Interviewer: An arginine on a loop of shikimate kinase from Clostridium meets the backbone of our 63-residue minibinder.

The target is: MKLLETNIVLIGMPGCGKTTIGKKLSEKIGVKFCDVDEYIVNYTKKSIGELFLKGEDYFRRIEREAIKELSKEYPQIIATGGGVVKDSRNINELKKNGTIIFINRPLENILSDINIKERPLLKEKPEKLYDIYKERYKLYKGYCNKEIINKNLYNCIDDICNYIKI

The starting binder is: MIKPIPPDATPEEAIEIIEEFLDEKGGDDYLWELTPENLDVFLKAAGASEKNRKKYIKAFFNQ

Computed backbone of the complex, before any changes:
């Protein structure tokens, strides 16, 4: 296995497993893990909710600045929020020193977890998740260097490792 | 800016108010990425009491 020389950036739908995969991948290959939202919280000393209360445009400007700064350091595993792809400038910064992997978890698996175990009050609104997917799939697919299917966590991690030759 | 949550709102009614706010602000995917801490921030901004915020968060995260 060779040492990782660039960032590995995870993009994908809410609930696709970016943080869980990112943490386990970080442990497996021995590079640090960074969650962009955690970075923003540490930098601003405000929660994501507090920033969003000022408006999405405000939050997205802070997110963009955080990504620009965060991308200067490598190697690391970076987990992004689902909406990072809404601004191509974020992708451009992340690609400068990183490889973008689209974690594609089947929507039925995401919905099954939400409906059964995590967010019962959202179970009556599955069309909203489908609408987000329709809006963003082309962005995830078009921006990524590699799409990897997450049907099984450990198979997904193995597929990432095989792709990056670590 | 966020609509007040009535003191007698059910968890379903309270979450609907939060959803409407996030939809209006273009952040509807954050409903699916909410943490208890961020949901508490929105509920507090909507005027929910501490007792009701704990109740709504427990219901939302199935705790």

What is the evidence?

Designer: Every structure and effect on binding here is computed, not measured. Each step changes the parent, the best binder so far.

Interviewer: Ile15Met and Phe60Met alter the binder's first and fourth helices. Both old residues touch target Leu121, and Phe60 also meets Arg119 and Leu122. Is predicted binding weaker?

Designer: No, about equal, so the parent stays. Both methionines reach target Leu121, suggesting that flexible hydrophobic side chains suffice here.

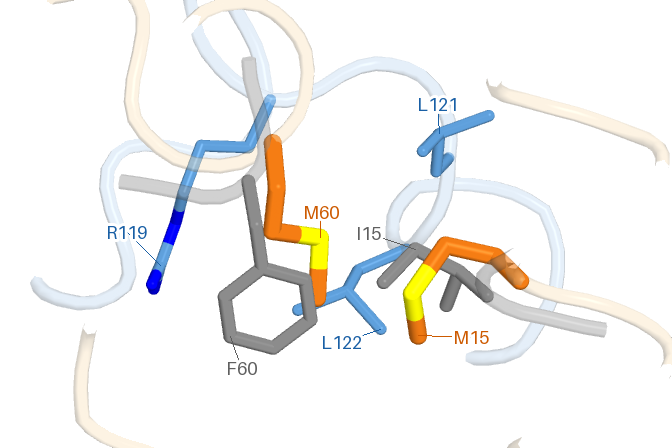
Phe60Met and Ile15Met beside target Arg119, Leu121 and Leu122, with old side chains gray, new ones orange and target residues blue. Each close-up shows one of several predicted models, with close polar atoms joined by dashes; only those that persist from model to model count as bonds in the text.

Interviewer: Take Ile15Leu, Phe42Leu and Asn62Lys. The originals contact target Leu121, the Gly49/Phe52/Leu53 patch and Pro120, respectively. Does the modelled fit improve?

Designer: No, it worsens, and no reliable pose emerges. Leucine may cover that patch less fully than a ring.

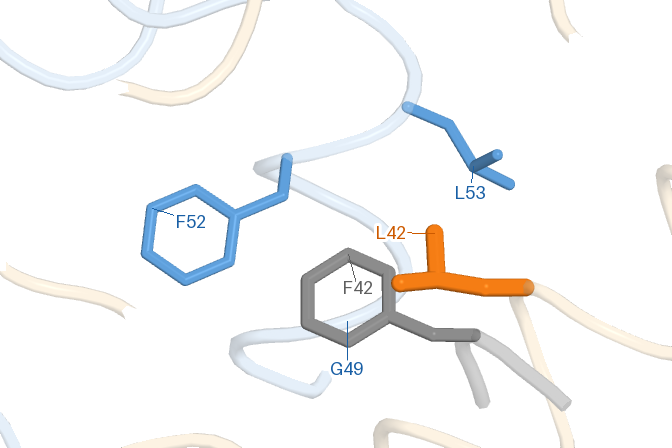
Phe42Leu near target Gly49, Phe52 and Leu53.

Interviewer: Now Phe21Val, Asn38Ile and Phe42Met. Both rings touch target Leu53, while Asn38 hydrogen-bonds to the backbone of target Ile48 and Gly49. Is affinity gained or lost?

Designer: The prediction is a loss, with placement uncertain. Isoleucine cannot make those side-chain hydrogen bonds, though losing the rings may also matter.

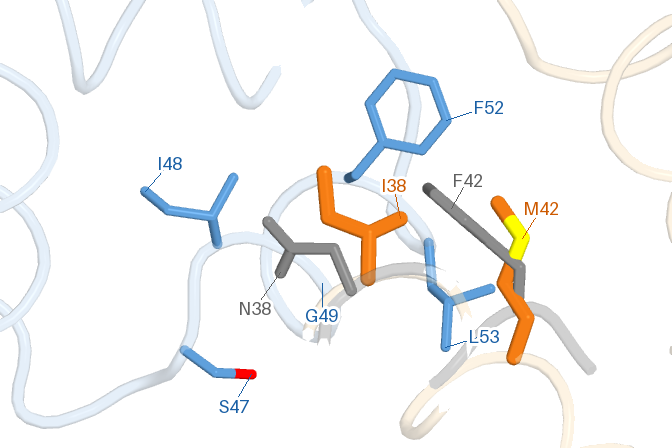
Asn38Ile and Phe42Met near target Ile48, Gly49, Phe52 and Leu53.

Interviewer: Leu31 touches target Leu122 and binds Arg119 through its backbone. Leu31Trp, with Phe42Ala at the Phe52 patch, would impair recognition. True?

Designer: True, severely, in the prediction. Without a dependable pose, I can only suspect that tryptophan crowds and alanine leaves a gap.

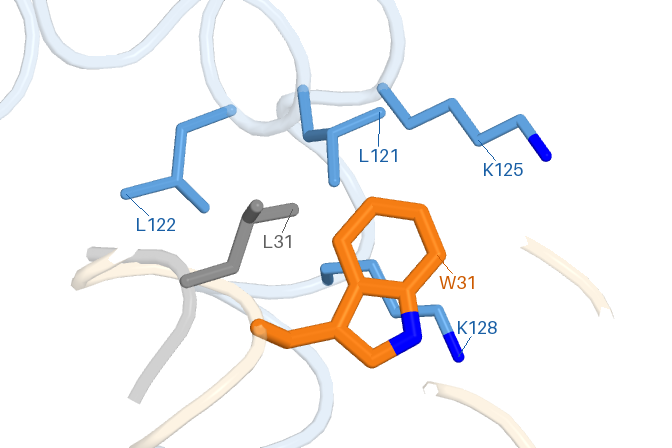
Leu31Trp near target Leu121, Leu122, Lys125 and Lys128.

Interviewer: Consider Asp23Pro, Leu34Ala and Ala45Arg. Asp23 pairs with target Lys128, Leu34's backbone binds Arg119, and Ala45 touches Leu53. Does this variant bind less well?

Designer: Yes, far less well by prediction, with no trustworthy pose. Proline may disrupt the first helix, and arginine may suit a small hydrophobic contact poorly.

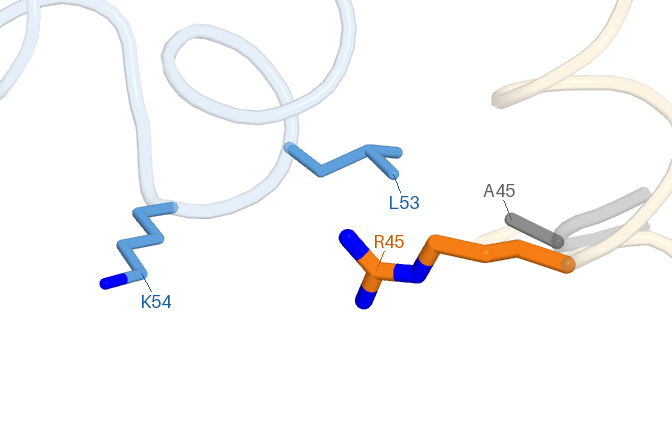
Ala45Arg, overlaid on the parent's pose, near target Leu53 and Lys54.

Interviewer: What about Pro11Asn, Asp23Gln and Phe60Leu? Pro11 grazes target Leu121, Asp23 pairs with Lys128, and Phe60 lies against Arg119, Leu121 and Leu122. Better complementarity?

Designer: No, predicted binding is about unchanged, and the parent stays. Leu60 meets target Pro120, while Gln23 only brushes Lys125 and Lys128. The old salt bridge seems dispensable.

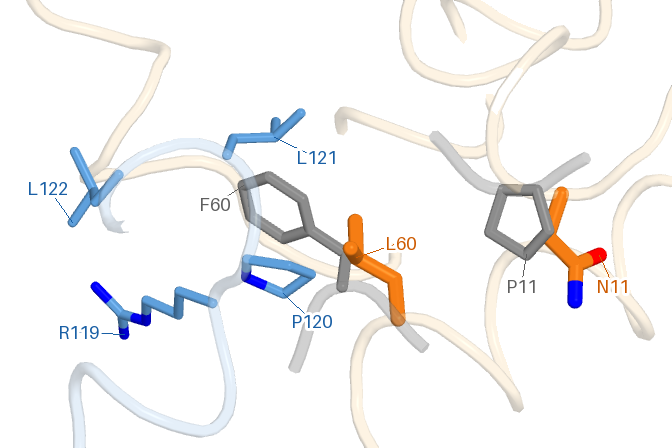
Phe60Leu and Pro11Asn near target Arg119, Pro120, Leu121 and Leu122.

Interviewer: Next come Glu12Tyr and Lys25Asn. Glu12 rests on target Leu121, and Lys25, in a loop, skims Glu56. What happens to affinity?

Designer: It is predicted to rise, making this the parent. Tyr12 lies against target Lys125 and hydrogen-bonds to it, plausibly because tyrosine offers both a flat face and a hydroxyl. Asn25 makes little contact, but binder Asp28 gains a salt bridge to target Lys86, so either change could contribute.

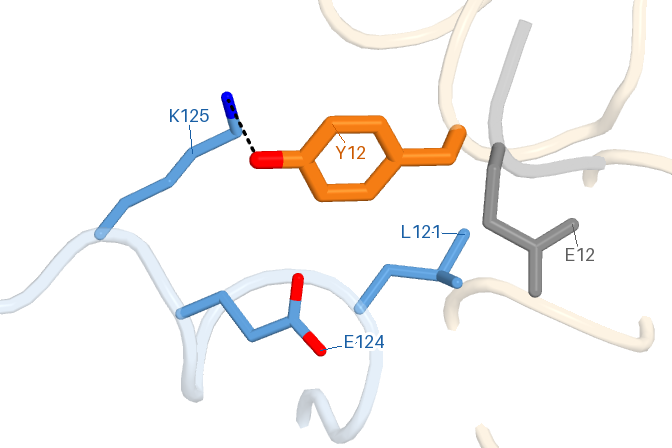
Glu12Tyr near target Leu121, Glu124 and Lys125.

Interviewer: In the second helix, Tyr30 touches target Ile48 and Phe52. Trp32 contacts Pro14, Ile114, Leu122 and Leu129, and its backbone binds Arg119. Would Tyr30Phe with Trp32Phe impair recognition?

Designer: No, predicted recognition improves greatly, and both carry forward. Phe30 adds target Gly49, while Phe32 sits among Met13, Pro14, Ile110, Leu129 and Ile132. The pose shifts, bringing the first helix onto target Pro120. Purely nonpolar rings probably suit these hydrophobic surfaces, though the changes' shares are unknown.

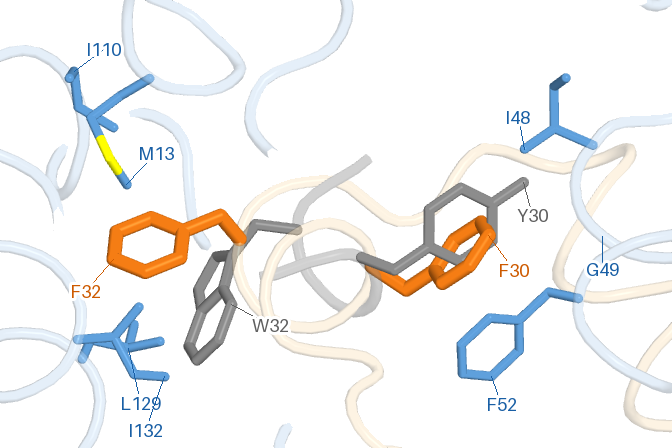
Trp32Phe and Tyr30Phe near target Met13, Ile48, Phe52, Leu129 and Ile132.

Interviewer: Then Tyr12Met, Glu33Gln and Val41Phe. The originals touch target Pro120, Pro14 and the Gly49/Glu50/Leu53 surface, respectively. Is binding weaker?

Designer: Yes, much weaker in the model. Those contacts persist, but binder Asn38 loses its hydrogen bond to target Gly49. Perhaps the bulky Phe41 wedges the helices apart.

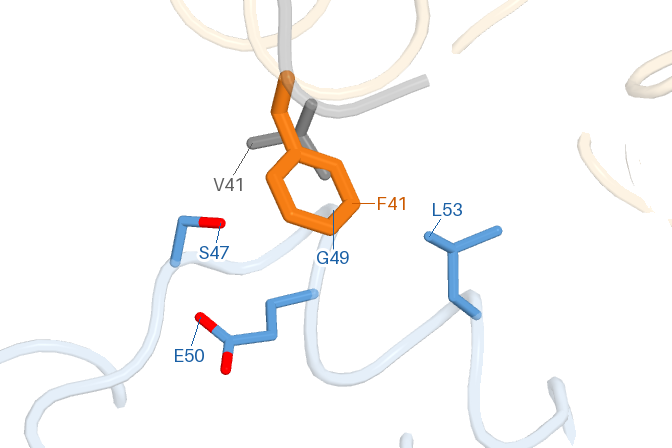
Val41Phe near target Ser47, Gly49, Glu50 and Leu53.

Interviewer: How about Phe21Tyr, Phe32Tyr and Phe42Met? Phe21 and Phe42 share target Phe52 and Leu53, and Phe32 occupies the Met13 pocket. Does the fit improve?

Designer: No, predicted binding worsens sharply. Met42 keeps only target Leu53. Tyr32 leaves Met13 and hydrogen-bonds to Lys125's backbone, and the first helix slips off Pro120. The pocket may not accommodate a hydroxyl.

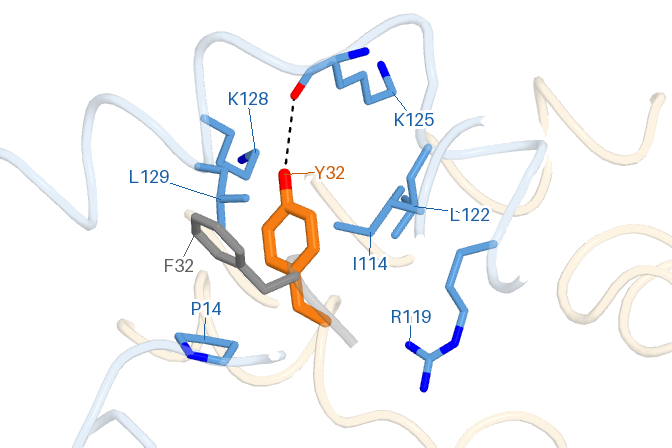
Phe32Tyr near target Pro14, Ile114, Leu122, Lys125 and Leu129.

Interviewer: Pair Phe32Tyr, at that pocket, with Asp23Asn, where aspartate meets target Leu121 and Lys128. Gain or loss?

Designer: A large predicted loss. Asn23 still hydrogen-bonds to target Lys128, but Tyr32 moves the same way and the Pro120 contacts vanish again, strengthening suspicion of the hydroxyl.

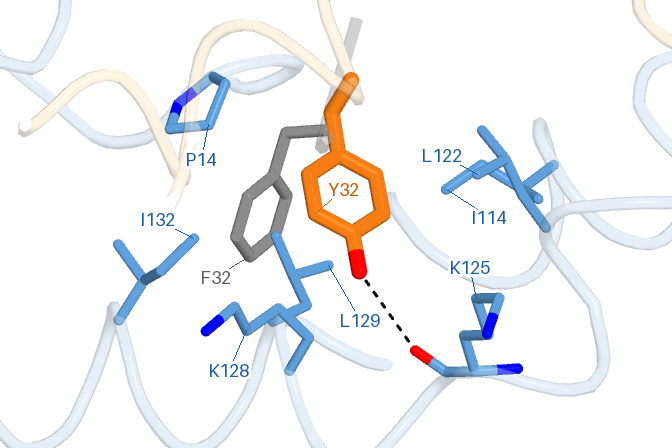
Phe32Tyr near target Pro14, Leu122, Lys125, Leu129 and Ile132.

Interviewer: Glu19 forms a salt bridge with target Arg119 and binds Leu121's backbone. Phe21 touches Phe52 and Leu53, and Phe32 fills the pocket. Glu19Pro, Phe21Gln and Phe32Tyr would impair recognition. True?

Designer: True, and heavily, the model suggests. No credible pose appears. Besides the tyrosine, proline removes a charge and may bend the helix.

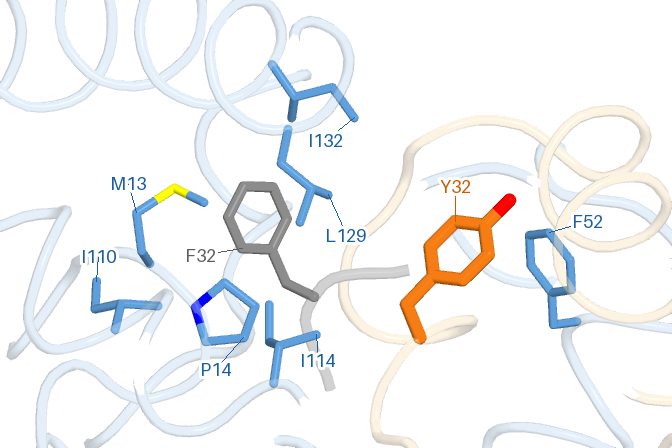
Phe32Tyr, overlaid on the parent's pose, near target Met13, Pro14, Ile110 and Ile132.

Interviewer: Asp23Leu replaces the partner of target Lys128 and Leu121. Leu31Val alters a residue whose backbone binds Arg119. Does the variant bind less well?

Designer: No, about as well in the prediction, and the parent remains. Leu23 keeps target Leu121 without the salt bridge. Val31 keeps its hydrogen bond, presumably because that needs only backbone.

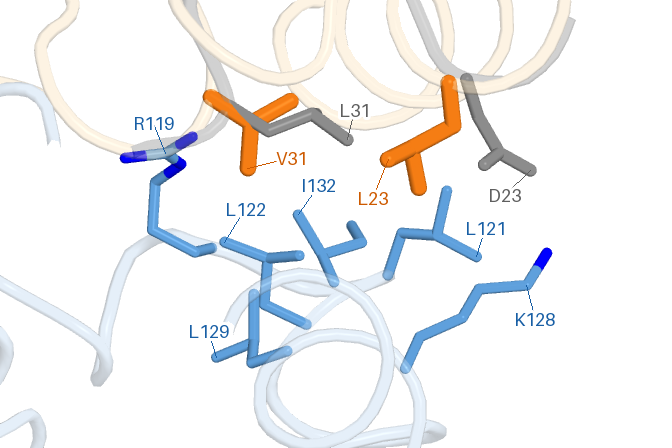
Leu31Val and Asp23Leu near target Arg119, Leu121, Leu122 and Lys128.

Interviewer: Take Ile2Trp, Ala45Glu and Ala59Glu. Ile2 and Ala45 touch target Leu53, and Ala59 grazes Glu118. Is complementarity better?

Designer: No, modelled binding declines. The contacts change little and don't settle why. Placing carboxylates beside a leucine and another glutamate may be costly.

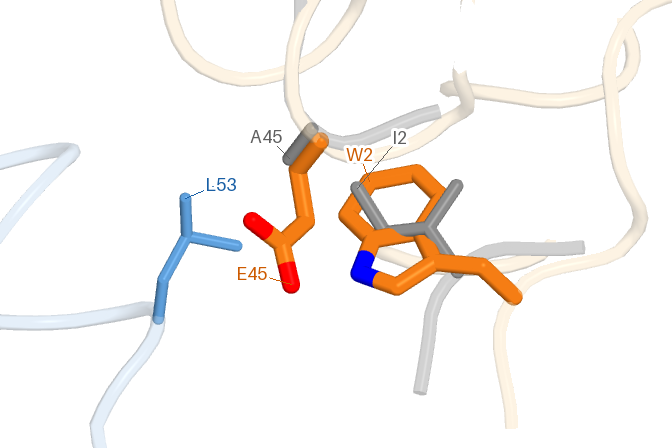
Ala45Glu and Ile2Trp beside target Leu53.

Interviewer: Now Asp23Met, Asp28Glu and Phe60Val. Asp23 meets target Leu121 and Lys128, Asp28 touches Ile132, and Phe60 rests on Glu118 and Arg119. Does affinity rise or fall?

Designer: Predicted affinity rises, giving a new parent. Met23 spans target Leu121, Lys128 and Ile132, and Glu28 forms salt bridges with Lys86 and Arg136. Val60 makes only glancing contact. Longer reach at 23 and 28 may explain the gain, though neither change is isolated.

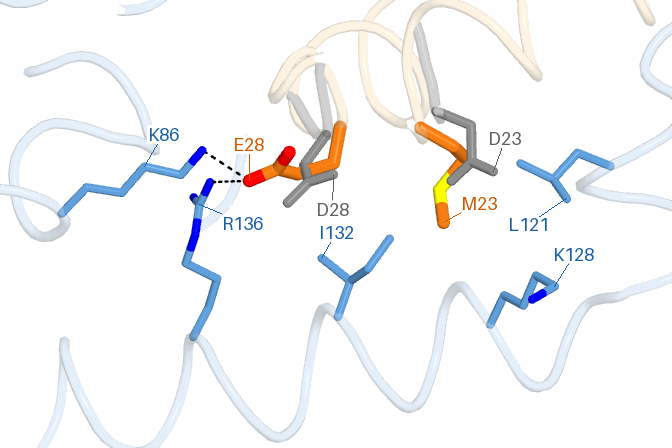
Asp23Met and Asp28Glu near target Lys86, Leu121, Lys128, Ile132 and Arg136.

Interviewer: Phe21 lies on target Phe52 and Leu53, while Asn25 skims Phe52 and Glu56. Would Phe21Met with Asn25Val impair recognition?

Designer: Yes, according to the prediction. Val25 reaches target Phe52, but Met21 has no stable target contact and binder Phe42 loses Phe52. The ring at 21 may organize this cluster.

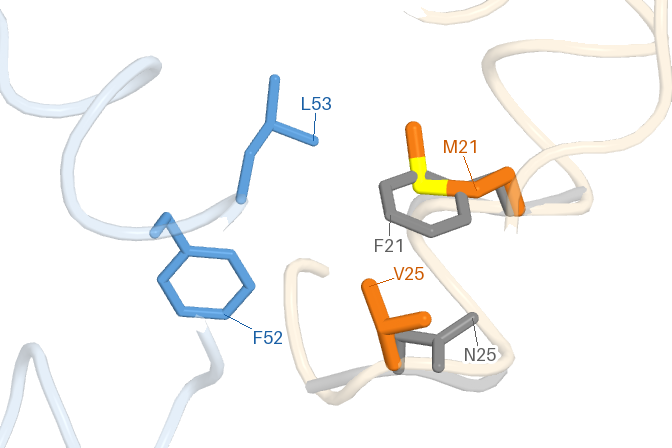
Asn25Val and Phe21Met near target Phe52 and Leu53.

Interviewer: Gly27Leu and Glu33Phe both alter loops. Gly27 is just within reach of target Phe52, and Glu33 touches Pro14. Is binding weaker?

Designer: Yes, far weaker as modelled. Leu27 meets target Phe52 while binder Phe21 loses it, and Phe33 only brushes Pro14 and Gly15. Added bulk may disturb neighboring contacts.

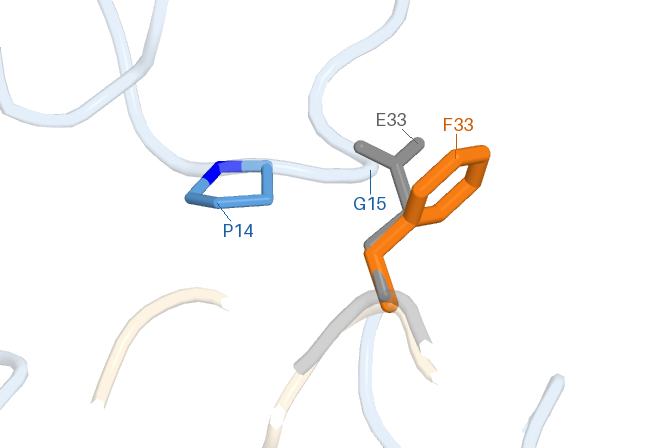
Glu33Phe near target Pro14 and Gly15.

Interviewer: Consider Glu19Val and Glu28Asp. Glu19 pairs with target Arg119, and Glu28 with Lys86 and Arg136. Does the fit improve?

Designer: No, predicted binding falls steeply and the pose changes. Val19 meets target Leu122 and Leu129, and those salt bridges disappear. Earlier parents tolerate Asp28, so I suspect mainly the lost charge at 19.

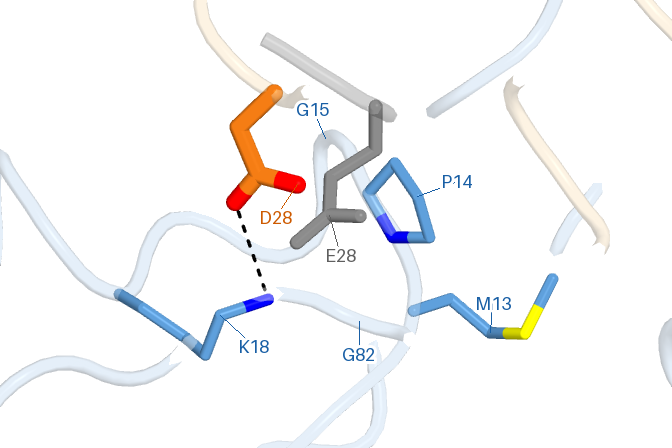
Glu28Asp, with the parent overlaid on the new pose, near target Pro14, Gly15, Lys18 and Gly82.

Interviewer: Which design is best overall?

Designer: The one carrying Glu12Tyr, Asp23Met, Lys25Asn, Asp28Glu, Tyr30Phe, Trp32Phe and Phe60Val, predicted to bind far better than the start.

Its sequence is: MIKPIPPDATPYEAIEIIEEFLMENGGEDFLFELTPENLDVFLKAAGASEKNRKKYIKAVFNQ

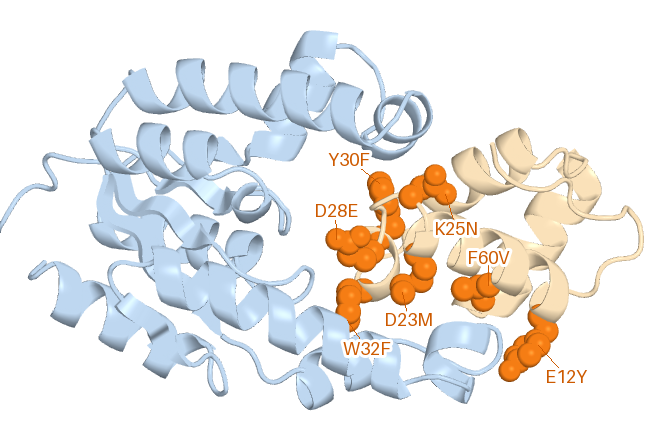
The final complex, with the target pale blue, the binder pale orange and side chains that differ from the start as orange spheres.

Interviewer: What does this target want from a binder?

Designer: The predictions favor nonpolar rings on two surfaces: Phe32 in the target's Met13, Leu129 and Ile132 pocket, and Phe21, Phe30 and Phe42 around target Phe52. Compact Val41 and Ala45 sit against target Leu53, with Asn38 bonding to Gly49's backbone. Binder Glu19 and Glu28 supply acids for target Arg119, Lys86 and Arg136, while Tyr12 covers Pro120 and Met23 reaches Leu121 and Ile132. Position 60 tolerates several hydrophobic residues.

Because changes come in groups, the warnings are inferences: avoid a hydroxyl at 32, losing the rings at 21 or 42, removing the acid at 19, proline in the middle of the first helix, and extra bulk at 27, 33 or 41.